# Fitting a Small Helical Binder to an Hpt Sensor Kinase

The surface we are covering is a largely hydrophobic stretch across several helices and a neighboring loop, with charged side chains around its rim. It belongs to an Hpt sensor signal transduction histidine kinase from Enterobacterales. Nothing here is measured: the structures and all effects on binding are computed.

Here is the target: MMSQACEKIGPGQLRVNFNISNAMQEAVLQLIEEQLAQEEIAESPLGGNENAELHASGYYSLFVDTVPDDVKRLYTESAANDFAALAQTAHRLKGVFAMLNLVPGKQLCETLEHLIREKDASGIEKYISDIDAYVKSLL

And here is our starting binder, with 68 residues and three helices: SSEVREILKFLIEFLKENRSEFEKFRKEERIDELIRPFEEALKNGSEREVLKHIGVFLYLFDWMEENQ

A model of the two together, with the target as the first chain:
Amino acid sequence: MMSQACEKIGPGQLRVNFNISNAMQEAVLQLIEEQLAQEEIAESPLGGNENAELHASGYYSLFVDTVPDDVKRLYTESAANDFAALAQTAHRLKGVFAMLNLVPGKQLCETLEHLIREKDASGIEKYISDIDAYVKSLL
Amino acid sequence: SSEVREILKFLIEFLKENRSEFEKFRKEERIDELIRPFEEALKNGSEREVLKHIGVFLYLFDWMEENQ
């Protein structure tokens, strides 16, 4: 039987209706981010071999299939001056970098979020470029 | 700890029950390859590792909603 957590919203389209509230989702992510922030004081894992750690995590395929698309979205949203969408995409990227222990990427996204709140167009463009370069270094 | 593991177990079952829908959206991603690290974490992972995998699930779902 098809789960109530999945529903079709059109031909070839799928909406994932995950039955965890937005508040619970944020609470889980905040808990994980809090735990990762406590570990950031300790050090970068394994001397900065982030590509090898990404492969060892088992999430390399997920990273390659999703993160570059979110970076492309950052460029598109910045060019459109869509600051609300830009903030959402930056926040999502920050979350995945944090979950995968990719501290430089998390920190870049934190700065980008700040620049978006300030509507600093030149800063936004610079940091999207820096995030793009970081992601490409992990591919 | 028990609650966190039950959440990950639910998410794994969700992926298995909706295999065909997920595979339609991912050209090169096989659901079994995504499930494998989640099952390993559920079996042998610390609470921190289980929480990280839950976070990865939530990222994937959020990403799919934005890219449909």
């Amino acid at each position: 039987m098809m789960s109530q957590a999945c529903e079709k919203i059109g031909p070839g389209q799928l909406r994932v209706n995950f039955n965890i509230s937005n508040a619970m989702q944020e609470a889980v992510l905040q808990l994980i981010e809090e735990q990762l922030a406590q570990e950031e004081i300790a050090e970068s894992p394994l001397g900065g071999n982030e590509n090898a750690e990404l492969h060892a995590s088992g999430y390399y395929s997920l990273f390659v299939d999703t993160v570059p698309d979110d970076v492309k979205r950052l460029y598109t949203e910045s060019a459109a001056n869509d600051f609300a969408a830009l903030a959402q995409t930056a926040h999502r990227l920050k979350g995945v970098f944090a979950m995968l222990n990719l501290v430089p990427g998390k920190q870049l996204c934190e700065t980008l979020e700040h620049l978006i709140r300030e509507k600093d167009a030149s800063g936004i463009e610079k940091y999207i470029s820096d995030i793009d370069a970081y992601v490409k270094s992990l591919l | 700890s028990s609650e966190v593991r039950e959440i990950l177990k639910f998410l794994i079952e969700f992926l298995k029950e909706n295999r065909s829908e997920f595979e339609k959206f991912r050209k090169e991603e096989r659901i079994d390859e995504l499930i494998r690290p989640f099952e390993e974490a559920l079996k042998n992972g610390s609470e921190r590792e289980v929480l990280k995998h839950i976070g990865v699930f939530l990222y994937l779902f959020d990403w799919m909603e934005e890219n449909q």

Each mutant is made from the best design so far, which we call the parent sequence.

## Along the third helix

We begin with neighboring replacements in the binder's third helix. With G55A and V56F applied, binding to the target is predicted to be reduced. In the parent, G55 only grazes target I32 and M99, while V56 rests against target Y59. The mutant has no reliable placement, so contacts cannot explain the loss, and we keep the starting sequence.

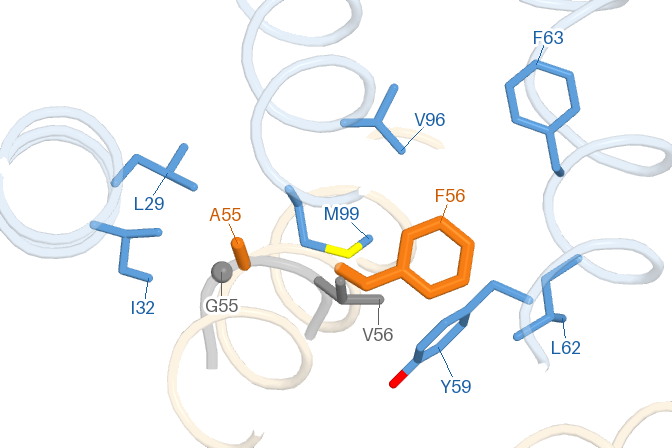
G55A and V56F near target I32, Y59 and M99, with old side chains in gray, new ones in orange and target residues in blue. Throughout, dashed lines are the polar contacts of just the one model drawn; the description keeps to bonds found in a majority of the models.

The I7L and E66A variant is a keeper, predicted to bind better. In the first helix, L7 now brushes target I20. At the end of the third, A66 gives up packing against target R92 but retains the hydrogen bond to target R73, which needs only its backbone. We cannot separate the two contributions, and both enter the parent sequence.

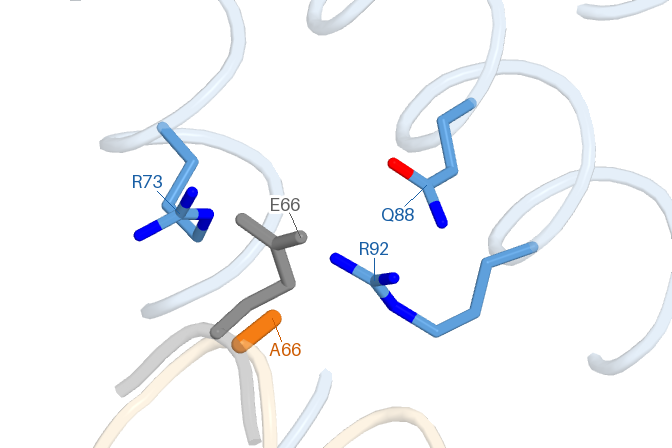
E66A beside target R73, Q88 and R92.

Under L34K and F57P, modelled binding is far worse, and no dependable complex emerges. The parent's L34, in the second helix, has no steady target partner, while F57 lies against target F18. Proline removes that aromatic contact and probably disrupts the third helix, though the lysine may also contribute.

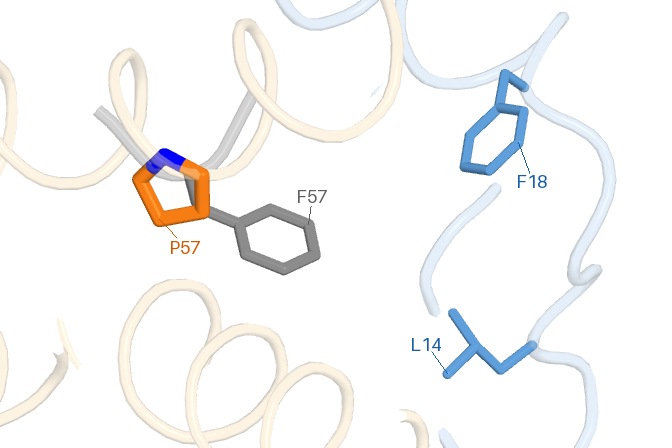
F57P with target L14 and F18.

## The edges of the patch

Under E29L, the predicted affinity of this binder hardly moves. This second-helix position leaves target S61 and only skims target D65 and T66. As the binder shifts, its R26 gains a salt bridge to target D69 and its R48 loses one to target E39, perhaps an even trade. E29 stays.

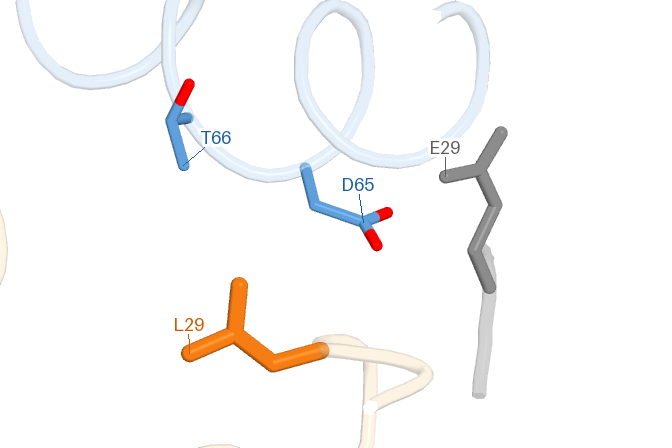
E29L near target D65 and T66, with the old binder laid onto the new pose.

N18L with L58S seems to diminish predicted affinity sharply. Binder N18 barely reaches target I9, but L58 sits against target V28 and L29, a greasy pair that a small, polar serine would cover poorly. That is a plausible cause, although the mutant gives us no trustworthy structure to inspect.

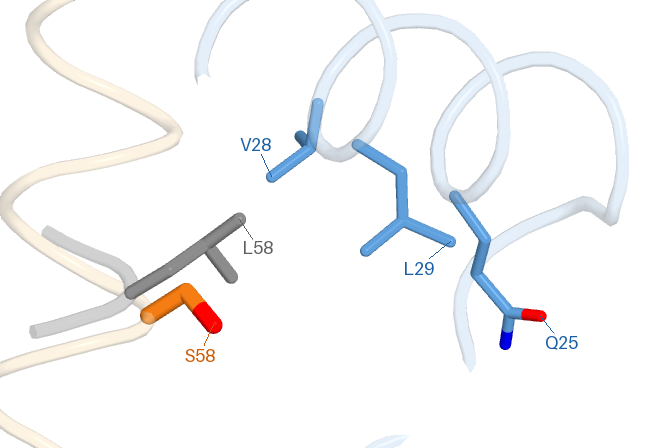
L58S facing target Q25, V28 and L29.

With F14L and R48I applied, binding is expected to be maintained. Binder position 14 trades target L14 and F18 for C6. Early in the third helix, I48 loses the salt bridge to target E39 but packs against target Q35 and L36. The bridge appears dispensable here, but with no clear gain the parent stands.

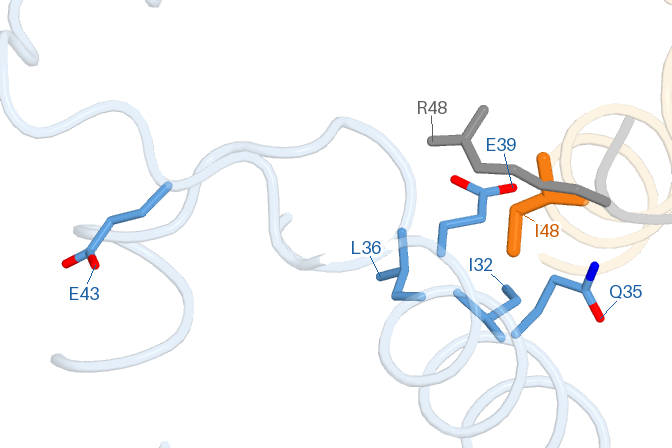
R48I among target Q35, L36 and E39.

## The hydrophobic center and the flank beside it

The R26F and V56F variant is one to keep, with far better predicted binding. Where valine reaches only target Y59, F56 meets target Y59, L62, V96, M99 and L100, apparently filling a hydrophobic hollow. In the binder's loop, F26 settles against target L62 and T66, where arginine makes only glancing contacts. The binder shifts, and its R30 forms a salt bridge with target D65. Both replacements go forward and share the credit.

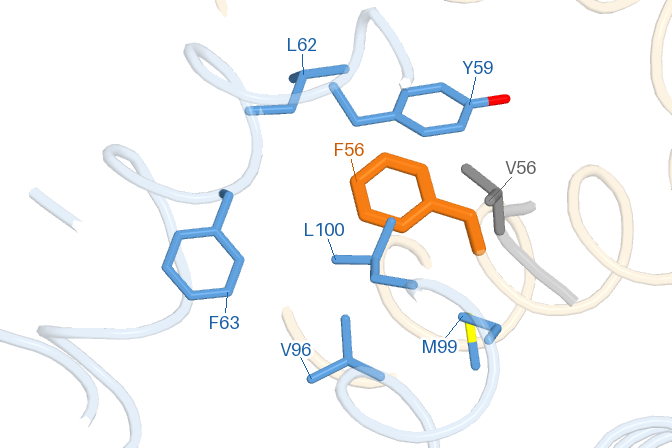
V56F amid target Y59, L62, V96, M99 and L100.

Under L7I and F26R, computed binding is much worse. These reversions remove the leucine lying against target M24 and the ring against target L62 and T66, and the binder finds no convincing position. As in our first mutant, F56 is accompanied by I7 and R26, which suggests that its value depends on L7, F26 or both.

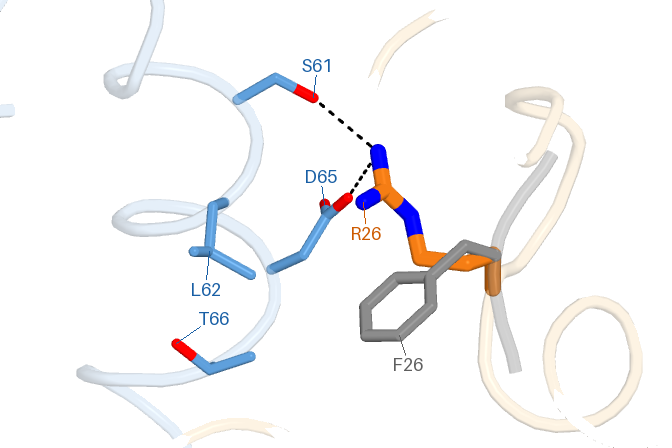
F26R beside target L62, D65 and T66.

Under R30L and M64F, the modelled affinity moves steeply downward. Binder L30 still touches target S61 and L62, but it puts a nonpolar group against target D65 in place of a salt bridge. F64 gains contact with target L14, while binder F26 loses target L62. Leaving the aspartate without its partner may be costly, but neither replacement is tested alone.

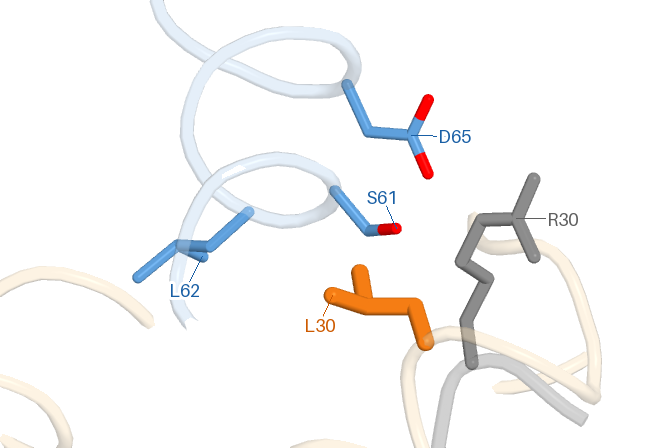
R30L with target S61, L62 and D65.

H53A, in the third helix, seems to enhance predicted affinity. Histidine packs against target Y59 and hydrogen-bonds to it, whereas alanine hardly reaches it. The binder resettles, however, bringing its P37 onto target G58 and Y59, and its F26 onto target D65. Room to settle is apparently worth more than that hydrogen bond, and A53 joins the parent sequence.

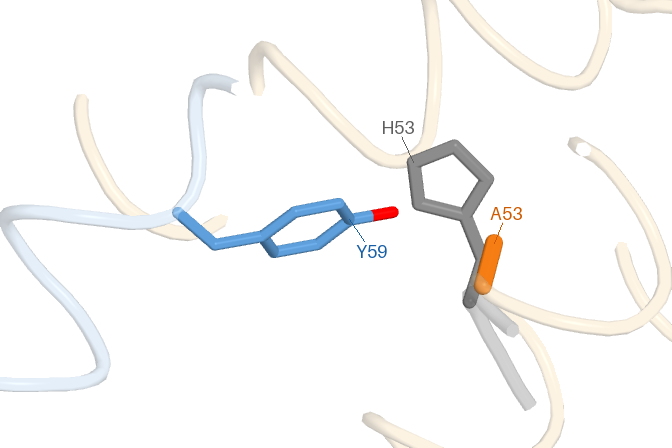
H53A next to target Y59.

With A53V and L60F applied, predicted binding is greatly reduced. Valine, like alanine, only brushes target Y59. F60 presses on target L62, which leucine merely grazes, and the binder's own Y59 loses its contact with that residue. Added bulk at either position may spoil the fit, so we retain A53 and L60.

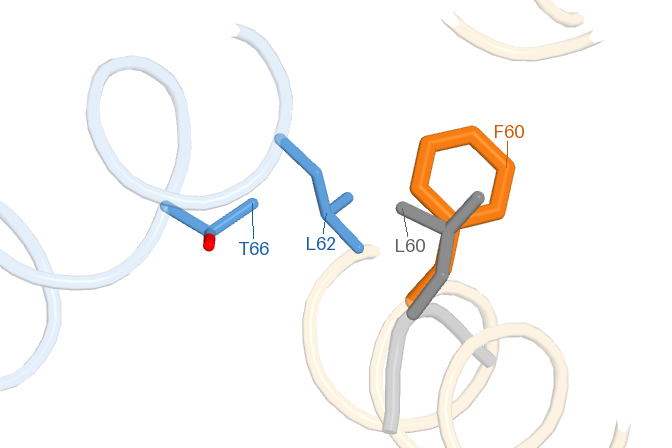
L60F alongside target L62 and T66.

## Across the interface to the target's N-terminal stretch

The F10Y and E33Y variant brings no real gain or loss in predicted binding. In the first helix, position 10 swaps target Q4 for C6, while position 33 remains barely in touch with target S61. Neither tyrosine seems to add much, and neither is carried forward.

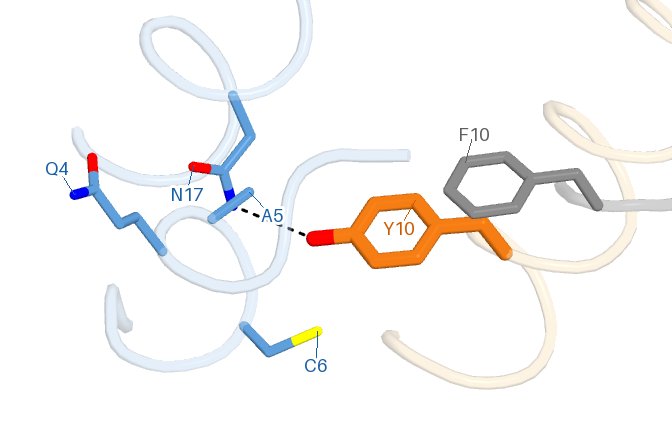
F10Y near target Q4 and C6.

Under F56N and A66N, binding is expected to be far worse, with no reliable docking. The parent's A66 touches target R73 and bonds to it through the backbone, as asparagine could too. The likelier culprit is therefore N56, a short polar side chain replacing the ring that meets target Y59, L62, V96, M99 and L100.

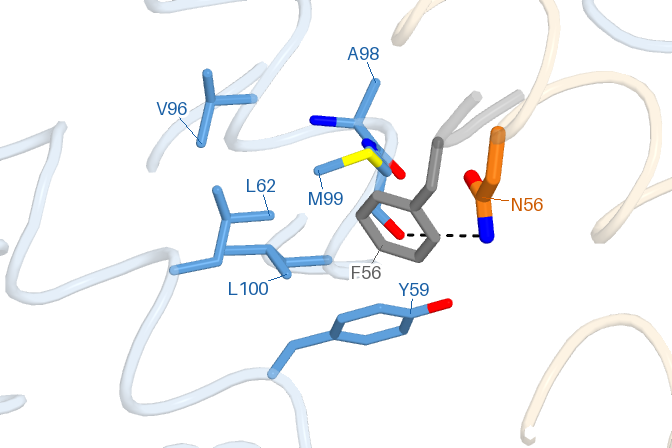
F56N among target Y59, L62, V96, M99 and L100.

Under K43E and F61I, the computed affinity stays about level. Binder position 43 has no steady target contact with either charge, and position 61 moves from target V16 to target L14. One hydrophobic contact apparently substitutes for another, and the parent is unchanged.

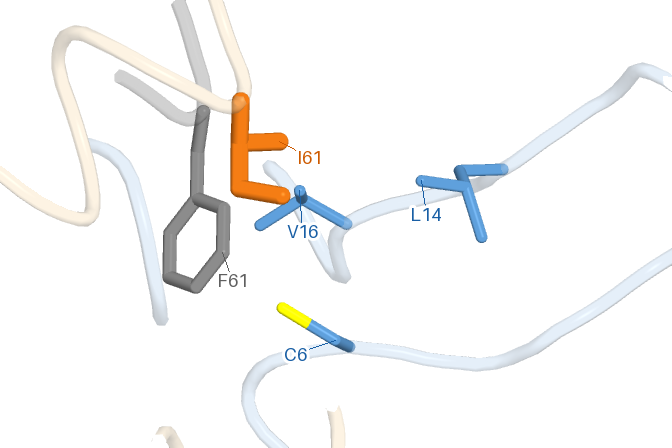
F61I with target C6, L14 and V16.

## The binder's C-terminal end

D62Y with A66Y seems to diminish modelled affinity severely. Binder D62 forms a salt bridge with target R92. Tyrosine keeps the packing and bonds to the backbone of target S21 and N22, but cannot supply the charge. Y66 lies against target R73 and R92, the binder shifts, and its Y59 loses a hydrogen bond to target T66. The new contacts apparently fail to repay those losses.

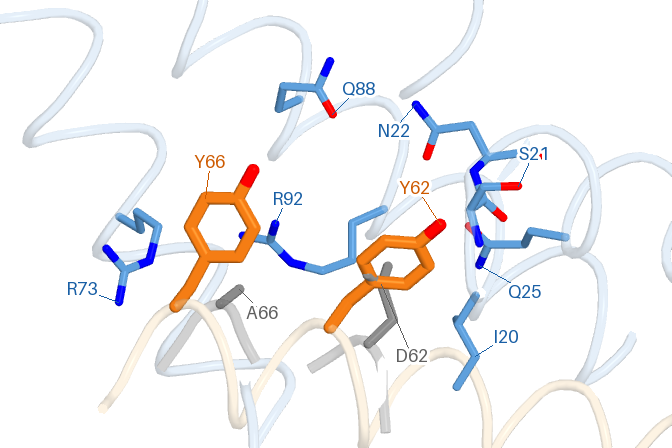
D62Y and A66Y near target S21, N22, R73 and R92.

With A66Y and Q68S applied, binding is predicted to be much reduced. Y66 gains a hydrogen bond to target E77 but loses the backbone bond to target R73, and the shorter S68 lets go of target Q13. Both mutants carrying Y66 shift and fare badly, so a large ring may fit poorly here, though each has a second replacement.

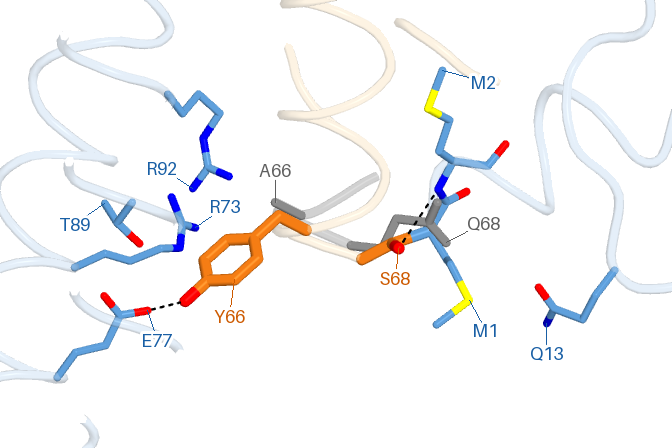
A66Y and Q68S with target Q13, R73 and E77.

## The middle of the third helix

The G55A and L58F variant is a keeper, expected to bind the target better. A55 packs against target I32, where glycine only skims target M99. F58 keeps leucine's contact with target F18 and adds I20 and V28, while binder R48 gains a salt bridge to target E34. Both replacements plausibly improve hydrophobic coverage, and both are kept. Notice that A55 and F56, unfavorable together in the starting sequence, now coexist in different surroundings.

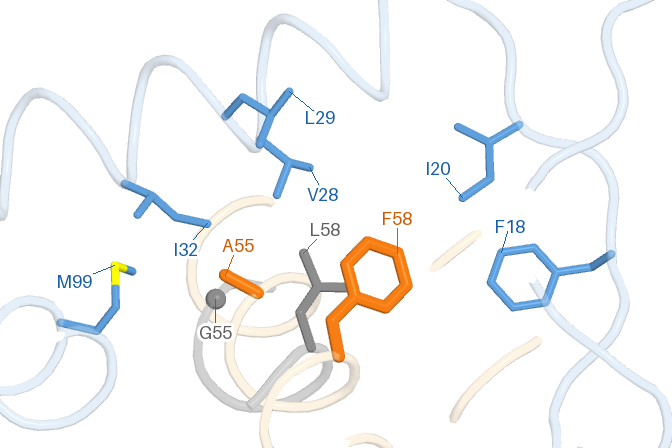
G55A and L58F facing target F18, I20, V28 and I32.

## The whole interface

The best design carries I7L, R26F, H53A, G55A, V56F, L58F and E66A, and is predicted to bind far better than the start.

Its sequence is: SSEVRELLKFLIEFLKENRSEFEKFFKEERIDELIRPFEEALKNGSEREVLKAIAFFFYLFDWMEANQ

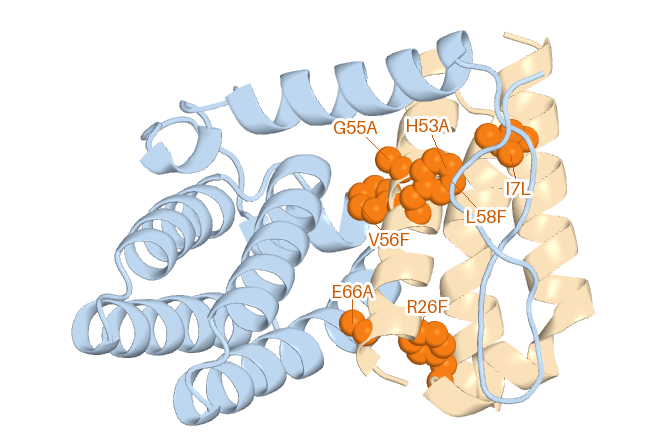
The final complex, with the target in pale blue, the binder in pale orange and side chains that differ from the start as orange spheres.

So what does this target want? The predictions favor a hydrophobic third helix, with F56 against target Y59, L62, M99 and L100, and F58 against target F18, I20 and V28. Beside these rings they favor small side chains, A53 and A55. Support comes from L7 on target I20 and M24, and from F26 on target D65 and T66. Of these choices, only A53 is tested alone.

Around that center, the favored designs pair binder R30 with target D65 and binder D62 with target R92, while binder Y59 and W63 hydrogen-bond to target T66. Positions 10, 14 and 61 appear to tolerate other largely hydrophobic residues.

Judging from paired replacements, the predictions argue against polar residues at 56 or 58, proline within the third helix, loss of charge at 30 or 62, and extra bulk at 53, 60 or 66.